# Side-chain swaps in a minibinder against a Devosia phosphohistidine phosphatase

A loop tryptophan, flanked by charged and polar residues, was the most distinctive feature of this site on the Devosia phosphohistidine phosphatase, the target of a 77-residue helical minibinder. All structures and binding effects were predictions from computer models of the interface, not measurements.

Target sequence: MLRLYLLRHAKSSWKEDGMADFDRPLAPRGRHAAAVLARALCERGWLPRRIICSTAIRTLQTIEPVLPALAQAGSAPELVRSRRLYDLMEEDYVAFIREEGGEAASVMLVGHNSATQSSALALCGMGDPDALAAMETGYPTAALAVIDFNVPRWSDVTEGTGALMAFWTPRSEVEA

Starting binder: MRKEFMKYLKELVKKKSEEYREENNLEMSEEYEDEEELLEHFGFDVDQLLEKGSRLVDKIEKYGGSKEDIKEFVENF

In silico complex, binder last:
Amino acid sequence: MLRLYLLRHAKSSWKEDGMADFDRPLAPRGRHAAAVLARALCERGWLPRRIICSTAIRTLQTIEPVLPALAQAGSAPELVRSRRLYDLMEEDYVAFIREEGGEAASVMLVGHNSATQSSALALCGMGDPDALAAMETGYPTAALAVIDFNVPRWSDVTEGTGALMAFWTPRSEVEA
Amino acid sequence: MRKEFMKYLKELVKKKSEEYREENNLEMSEEYEDEEELLEHFGFDVDQLLEKGSRLVDKIEKYGGSKEDIKEFVENF
Repeated sequence: MLRLYLLRHAKSSWKEDGMADFDRPLAPRGRHAAAVLARALCERGWLPRRIICSTAIRTLQTIEPVLPALAQAGSAPELVRSRRLYDLMEEDYVAFIREEGGEAASVMLVGHNSATQSSALALCGMGDPDALAAMETGYPTAALAVIDFNVPRWSDVTEGTGALMAFWTPRSEVEA
Repeated sequence: MRKEFMKYLKELVKKKSEEYREENNLEMSEEYEDEEELLEHFGFDVDQLLEKGSRLVDKIEKYGGSKEDIKEFVENF
């Protein structure tokens, strides 16, 4: 049993004229959502053992509050930085997770759209119909898909073999 | 080149915000801190526009290209 967490970075800023995309930081609203996410991960027991994060500034800033929260919960993850998650943002991460998932039974990818949404849609063949429909409609910033695979290794993961266990958004905390 | 993209982006965000407010009978200050939050509530992904548009500008600045490519991208988003 493997668990994949597909996290899209939180809301980014566009107020910094002349800045390259790679360097764009989170907006204040995005930093707030990242803090909400950090609390939700701990409260729901969503504790990845390994986090692979794009090297774009906004993705690193999204997990800034997550890392100490997980450590305080007794579950400090291995953090791996990957430029490839940035480079693949207009494709998907399906091959990436097969190749880079490693030995941990639970892995979080912190990436960009449309690749994050495309990957979640490609991998999930089952799950709660409402959650699947919500995810297909949109994958907002700071949204998280929790996907389980009944296979022994990440290299065995194929399209359609995942079960969507949850699709979480910052707004879902408010609307409940 | 980047300033041109930001101009088109701001114009599109403003236009879409006005359209959604009219379509939903919303006033300017109602519930939303800014136009981006409003647009995202109604399903317009401003961050994706930013990500794809900014990368297009980066490629044009590095490898060359046309200002019309930027305008077309924004107009067809």

In the starting model, binder Met6, Leu9, Lys10 and Leu50 lay against that tryptophan, target Trp14, while acidic binder residues paired with target Arg8, Lys11, Arg29, Arg58 and Arg171. Each mutant was compared with the parent sequence, meaning the best design up to that point.

## Glu33Lys/Asp47Glu

Predicted affinity was much higher, and this mutant became the parent sequence. Binder position 33, in a loop, had no lasting target contact in either form. In helix 3, Glu47 kept the aspartate's bonds to target Lys11 and Ser12, added a salt bridge to target Arg24 and reached target Arg8 and His9. The extra methylene probably carried the carboxylate further into this basic pocket, although the two swaps were not separated.

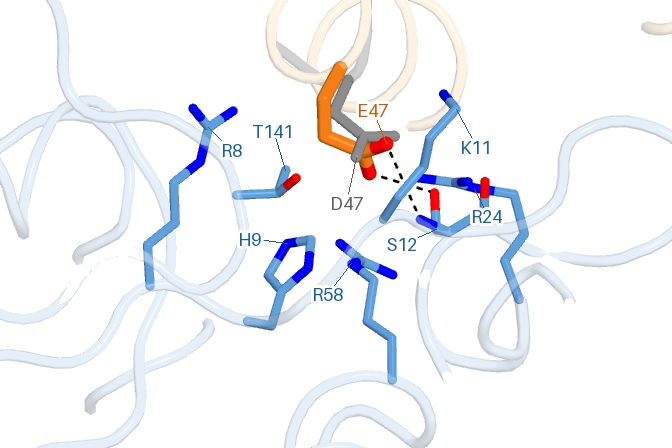
Asp47Glu near target Lys11, Ser12 and Arg24, with the old side chain gray, the new one orange and target residues blue. Each close-up shows one of several predicted models, with close polar atoms joined by dashes; some don't hold up in repeat predictions, and the text doesn't count them.

## Asp34Gln/Glu47Thr/Glu51Gln

The mutant was predicted to bind more weakly. Binder loop residue 34 lost its salt bridge to target Arg29, while Thr47 and Gln51 offered only hydrogen bonds to target Lys11 and Arg58, respectively, in place of ion pairs. Neutral side chains seemed a poorer match for these positive groups.

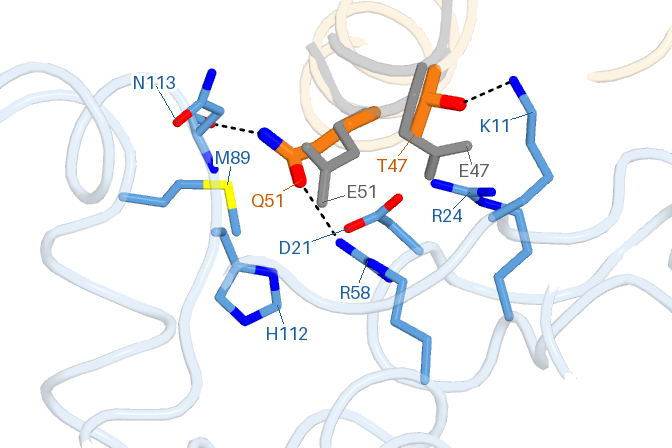
Glu51Gln and Glu47Thr with target Lys11, Arg24 and Arg58.

## Gln48Thr/Ser54Met

The modelled interface deteriorated. In helix 3, binder Thr48 replaced a marginally engaged glutamine and hydrogen-bonded to target Arg8, and Met54 rested against target Asp21 as serine had. Neither explained the decline, though binder Glu51 lost its hydrogen bond to target His112.

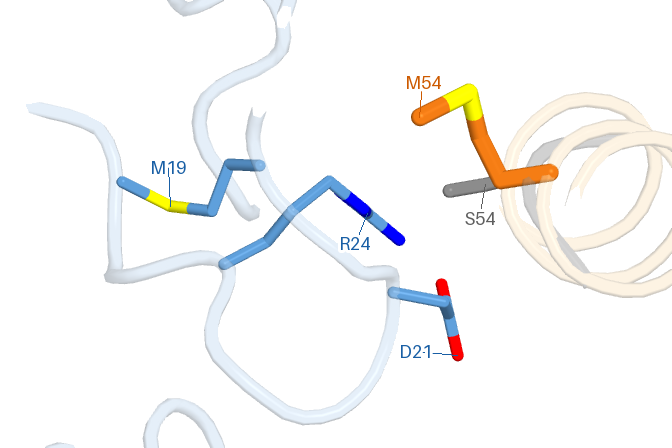
Ser54Met beside target Met19, Asp21 and Arg24.

## Arg2Asp/Arg55Glu

These swaps were expected to hurt. Binder Arg2, in helix 1, had lain along target Asp17 to Met19, and Arg55, in helix 3, against target Asp21, Tyr86 and Met89. The replacements lost those contacts and put negative charges near target Asp17 and Glu90, respectively, suggesting repulsion at the site's acidic edges.

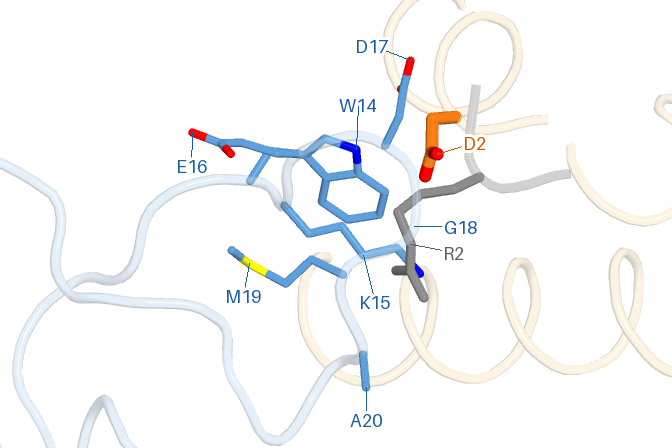
Arg2Asp beside the target loop from Trp14 to Ala20.

## Glu51Lys/Lys52His

This was a far poorer predicted binder, with no reliable placement on the target. In the parent sequence, binder Glu51 had bonded to target His9, His112 and Arg58, and Lys52 had touched target Glu90. A lysine facing the arginine was a plausible cause, though the histidine may have contributed.

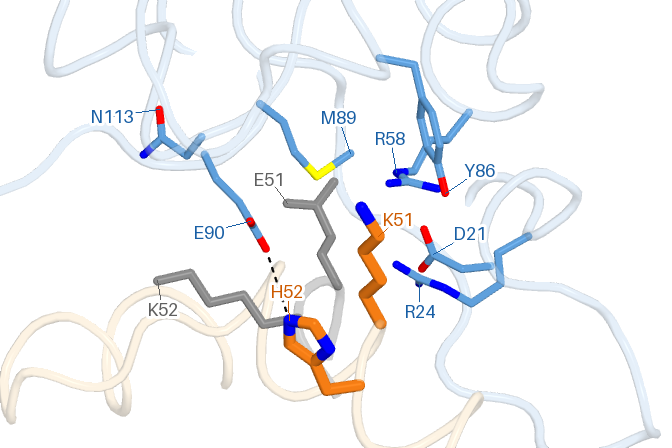
Glu51Lys and Lys52His near target Arg58, Tyr86 and Glu90.

## Glu47Ser/Asp58Val

Predicted affinity was far lower, and the binding mode became uncertain. Serine lacked the reach and charge with which binder Glu47 had engaged target Lys11 and Arg24. Further along helix 3, valine's side chain could not reproduce the hydrogen bond from Asp58 to the backbone of target Asp21.

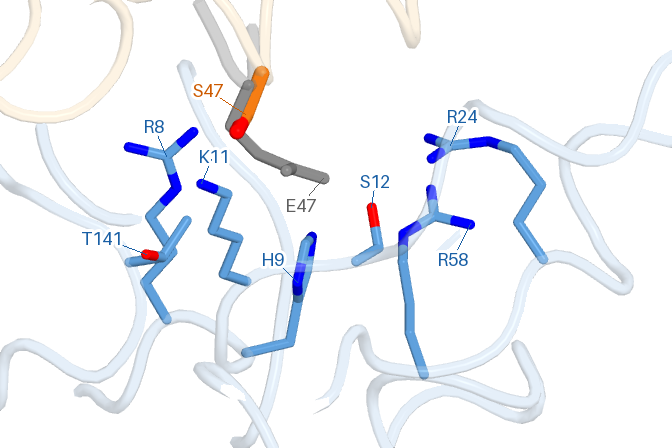
Glu47Ser among target Lys11, Ser12 and Arg24.

## His41Tyr/Gln48Trp

The modelled interface improved, and both swaps were carried forward. In helix 2, binder Tyr41 grazed target Arg171, whereas histidine had made no lasting contact. Trp48 settled against target Met89, plausibly burying nonpolar surface that glutamine had left open. Binder Asp45 also gained a hydrogen bond to target Asn113.

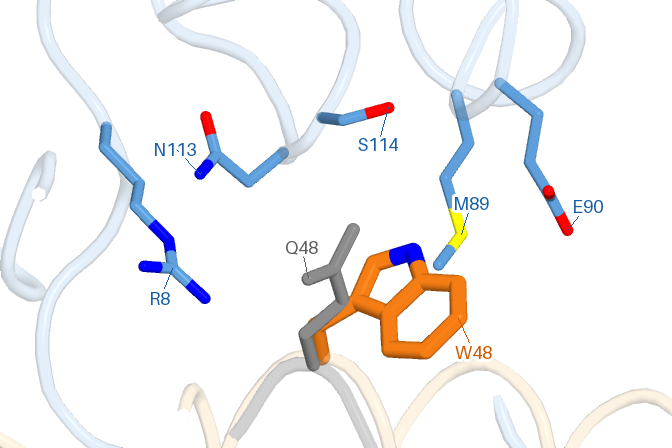
Gln48Trp near target Met89, Glu90 and Asn113.

## Met6Lys/Tyr32Glu

Predicted affinity was essentially unchanged, so the parent sequence stayed. Binder Lys6, in helix 1, kept methionine's contact with target Trp14 and added backbone hydrogen bonds and a salt bridge to target Asp17. Loop position 32 remained unengaged. Losses elsewhere, including the pairing of binder Lys10 with target Glu16, may have offset the gains.

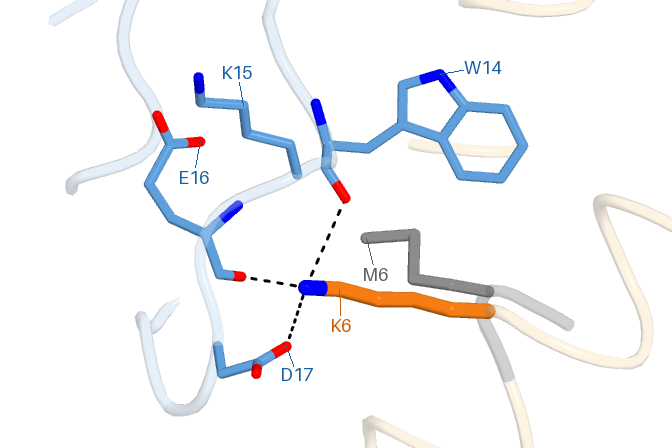
Met6Lys beside target Trp14, Glu16 and Asp17.

## Ser17Val/Trp48Gln

This pair was expected to hurt. Binder position 17, in helix 1, stayed clear of the target, while restoring Gln48 gave up the contact with target Met89. That was consistent with a contribution from the tryptophan, although an indirect effect of valine could not be excluded.

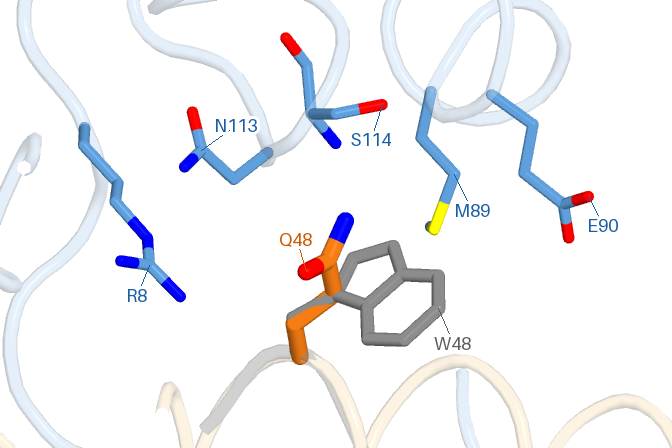
Trp48Gln near target Met89 and Asn113.

## Lys10Pro/Tyr41Leu/Leu50Val

The result was a poorer predicted binder. Binder Pro10 and Val50 both still met target Trp14, but the former lost lysine's salt bridge to target Glu16 and the latter no longer reached target Arg24. Leu41, like tyrosine, only brushed target Arg171. Proline may also have strained helix 1.

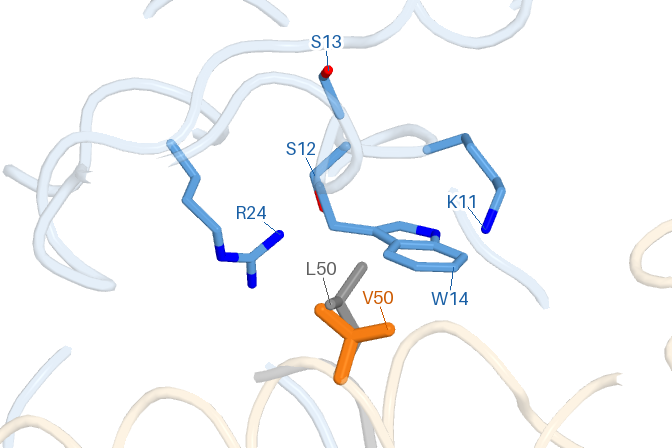
Leu50Val beside target Trp14 and Arg24.

## Asp45Ser/Val46Met

The mutant was predicted to bind much more weakly, and its position could not be modelled with confidence. Binder Asp45, in the loop before helix 3, had bonded to target Arg8 and Asn113, and Val46 had leaned on target Trp14. Lost charge, crowding by methionine or both could have been responsible.

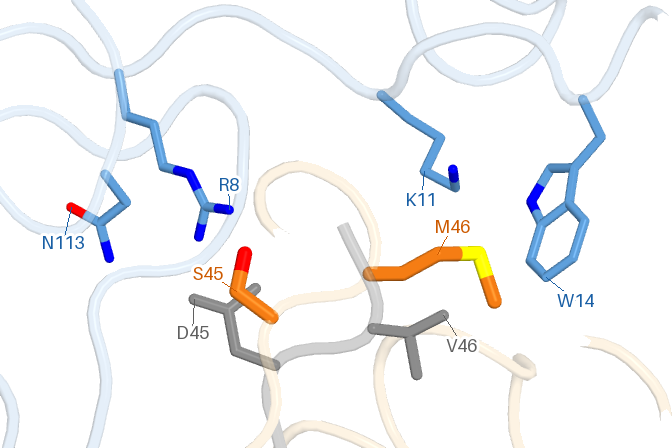
Asp45Ser and Val46Met, laid onto the parent sequence's pose, with target Arg8, Trp14 and Asn113.

## Lys10His/Trp48Tyr

The modelled interface held about level, and neither swap was kept. Binder His10 stayed against target Trp14 but lost the salt bridge to target Glu16. Tyr48 preserved the contact with target Met89 and hydrogen-bonded to target Glu90, so the changes may have cancelled.

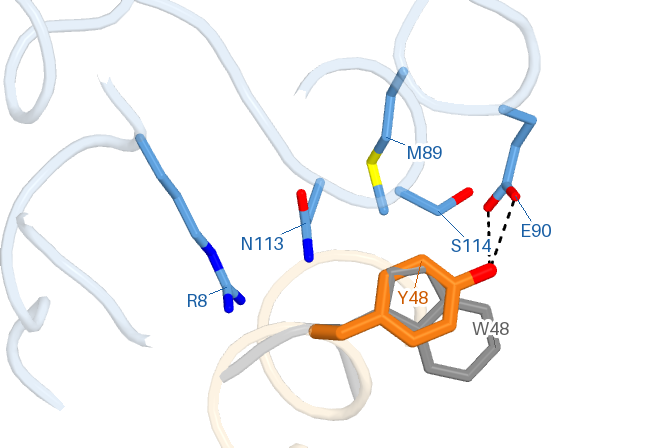
Trp48Tyr near target Met89, Glu90 and Asn113.

## Glu18Lys/Glu36Asp

Predicted affinity was lower. Binder position 18, in helix 1, had no lasting target contact, and Asp36, in helix 2, retained glutamate's bonds to target Lys11 and Trp14. The shorter side chain no longer nestled against that tryptophan, and binder Trp48 left target Met89, but the cause remained unclear.

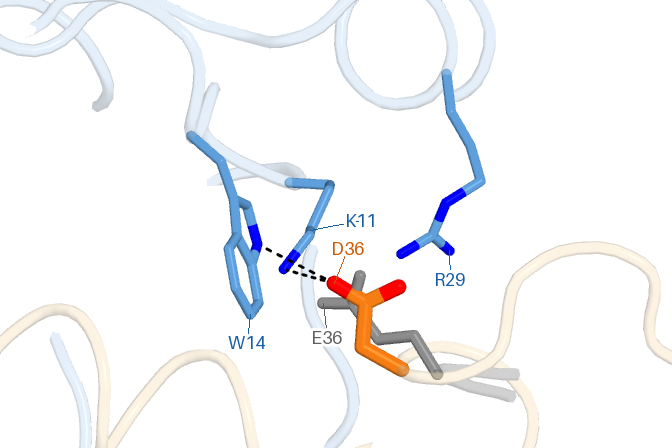
Glu36Asp with target Lys11, Trp14 and Arg29.

## Arg2Asp/Asp58Glu

The modelled interface deteriorated. Binder Arg2 had hydrogen-bonded to the backbone of target Met19, and Asp58 to that of target Asp21; neither replacement held any lasting contact. Keeping the charge at position 58 did not preserve its bond, perhaps because side-chain length mattered.

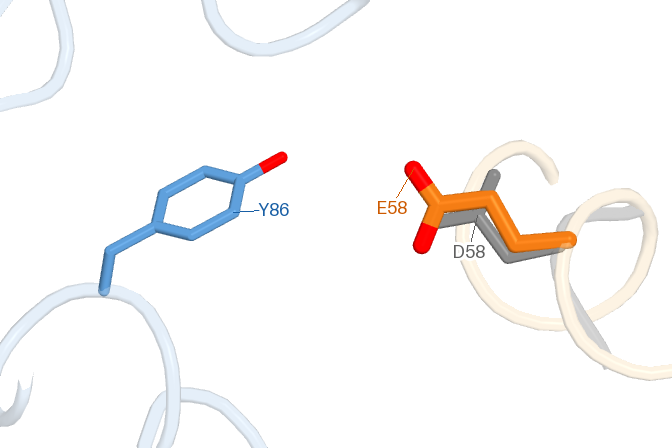
Asp58Glu, with the old binder laid onto the new pose, and target Tyr86.

## Met1Ser/Phe42Lys/Trp48Asp

The mutant was predicted to bind more tightly and became the parent sequence. Binder positions 1 and 42, at the N-terminus and in helix 2, lacked lasting target contacts before and after. Asp48 lay against target Asn113, giving up tryptophan's contact with target Met89. The pose shifted, bringing binder Lys3 and Met6 against target Asp17, so the gain may have reflected the new fit rather than any single side chain.

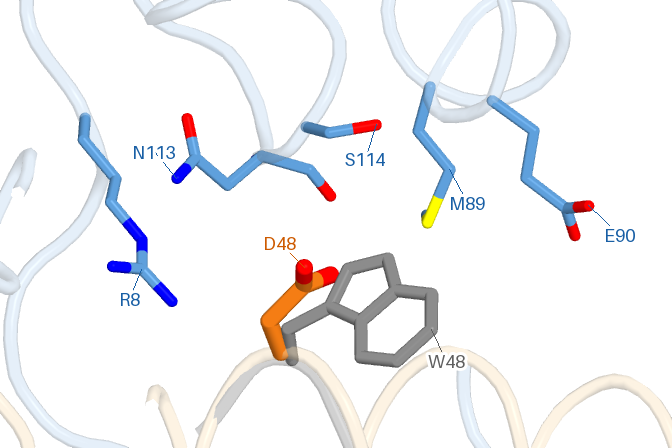
Trp48Asp near target Arg8, Met89 and Asn113.

## Glu37Asp/Tyr41Lys/Asp48Glu

These swaps were expected to make little difference and were not retained. Binder Asp37 turned a glancing contact with target Arg171 into a salt bridge, and Glu48 hydrogen-bonded to target Asn113. Lys41 paired with target Glu175, but lost tyrosine's contacts with target Pro140 and Thr169 and put a positive charge beside target Arg171, possibly erasing the benefit.

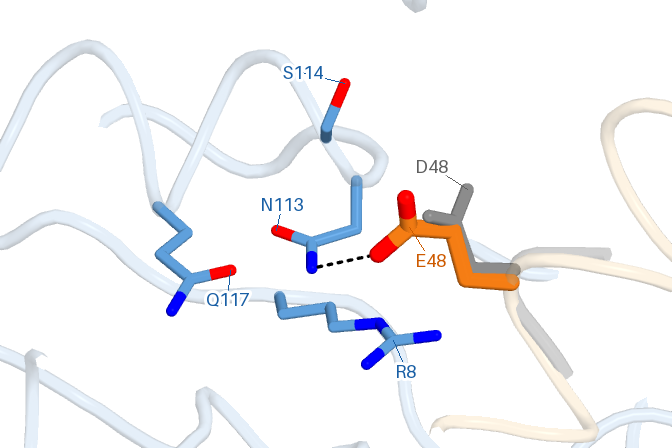
Asp48Glu near target Arg8, Asn113 and Ser114.

## Lys14Pro/Lys59Arg

Predicted affinity was far lower. Neither binder position engaged the target before or after, so direct contacts offered no explanation. Proline, which lacks a backbone amide hydrogen, may have disrupted helix 1. Elsewhere, binder Ser54 and Asp58 lost hydrogen bonds to target Arg24 and Asp21, respectively.

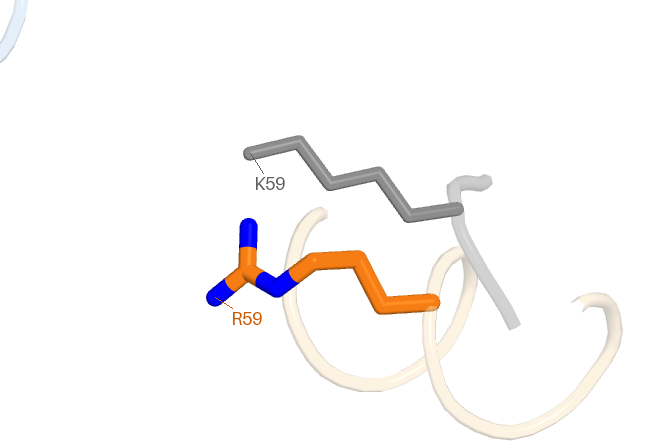
Lys59Arg, with no target residue close enough to be drawn.

## The final design and the target's preferences

The best design was the Met1Ser/Phe42Lys/Trp48Asp mutant, which differed from the start by Met1Ser/Glu33Lys/His41Tyr/Phe42Lys/Asp47Glu/Gln48Asp. It was predicted to bind much more tightly than the starting binder, with a confidently modelled interface.

Final binder: SRKEFMKYLKELVKKKSEEYREENNLEMSEEYKDEEELLEYKGFDVEDLLEKGSRLVDKIEKYGGSKEDIKEFVENF

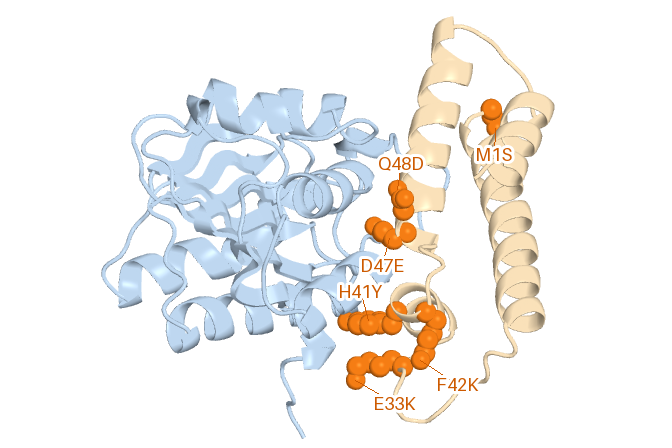
The final complex, with the target pale blue, the binder pale orange and side chains that differ from the start as orange spheres.

The predictions favored acidic binder side chains facing the target's basic center: Asp45 and Glu40 at target Arg8, Glu47 and Glu36 at target Lys11, and Glu51 at target Arg58. Around these, they favored long basic side chains, binder Arg2 and Arg55, at the acidic edges, and Asp58 against the backbone of target Asp21. Target Trp14 was covered by the nonpolar binder residues Met6 and Leu50, though lysine appeared tolerable at position 6. Binder Tyr41 offered a flat ring to target Pro140 and Arg171, while position 48 accepted aromatic or acidic residues, depending on the pose.

Because swaps always came in groups, these preferences were inferences. The predictions argued against removing the negative charge at binder positions 45, 47 or 51, placing acids at positions 2 or 55, replacing Asp58, and introducing proline into helix 1, even away from the interface.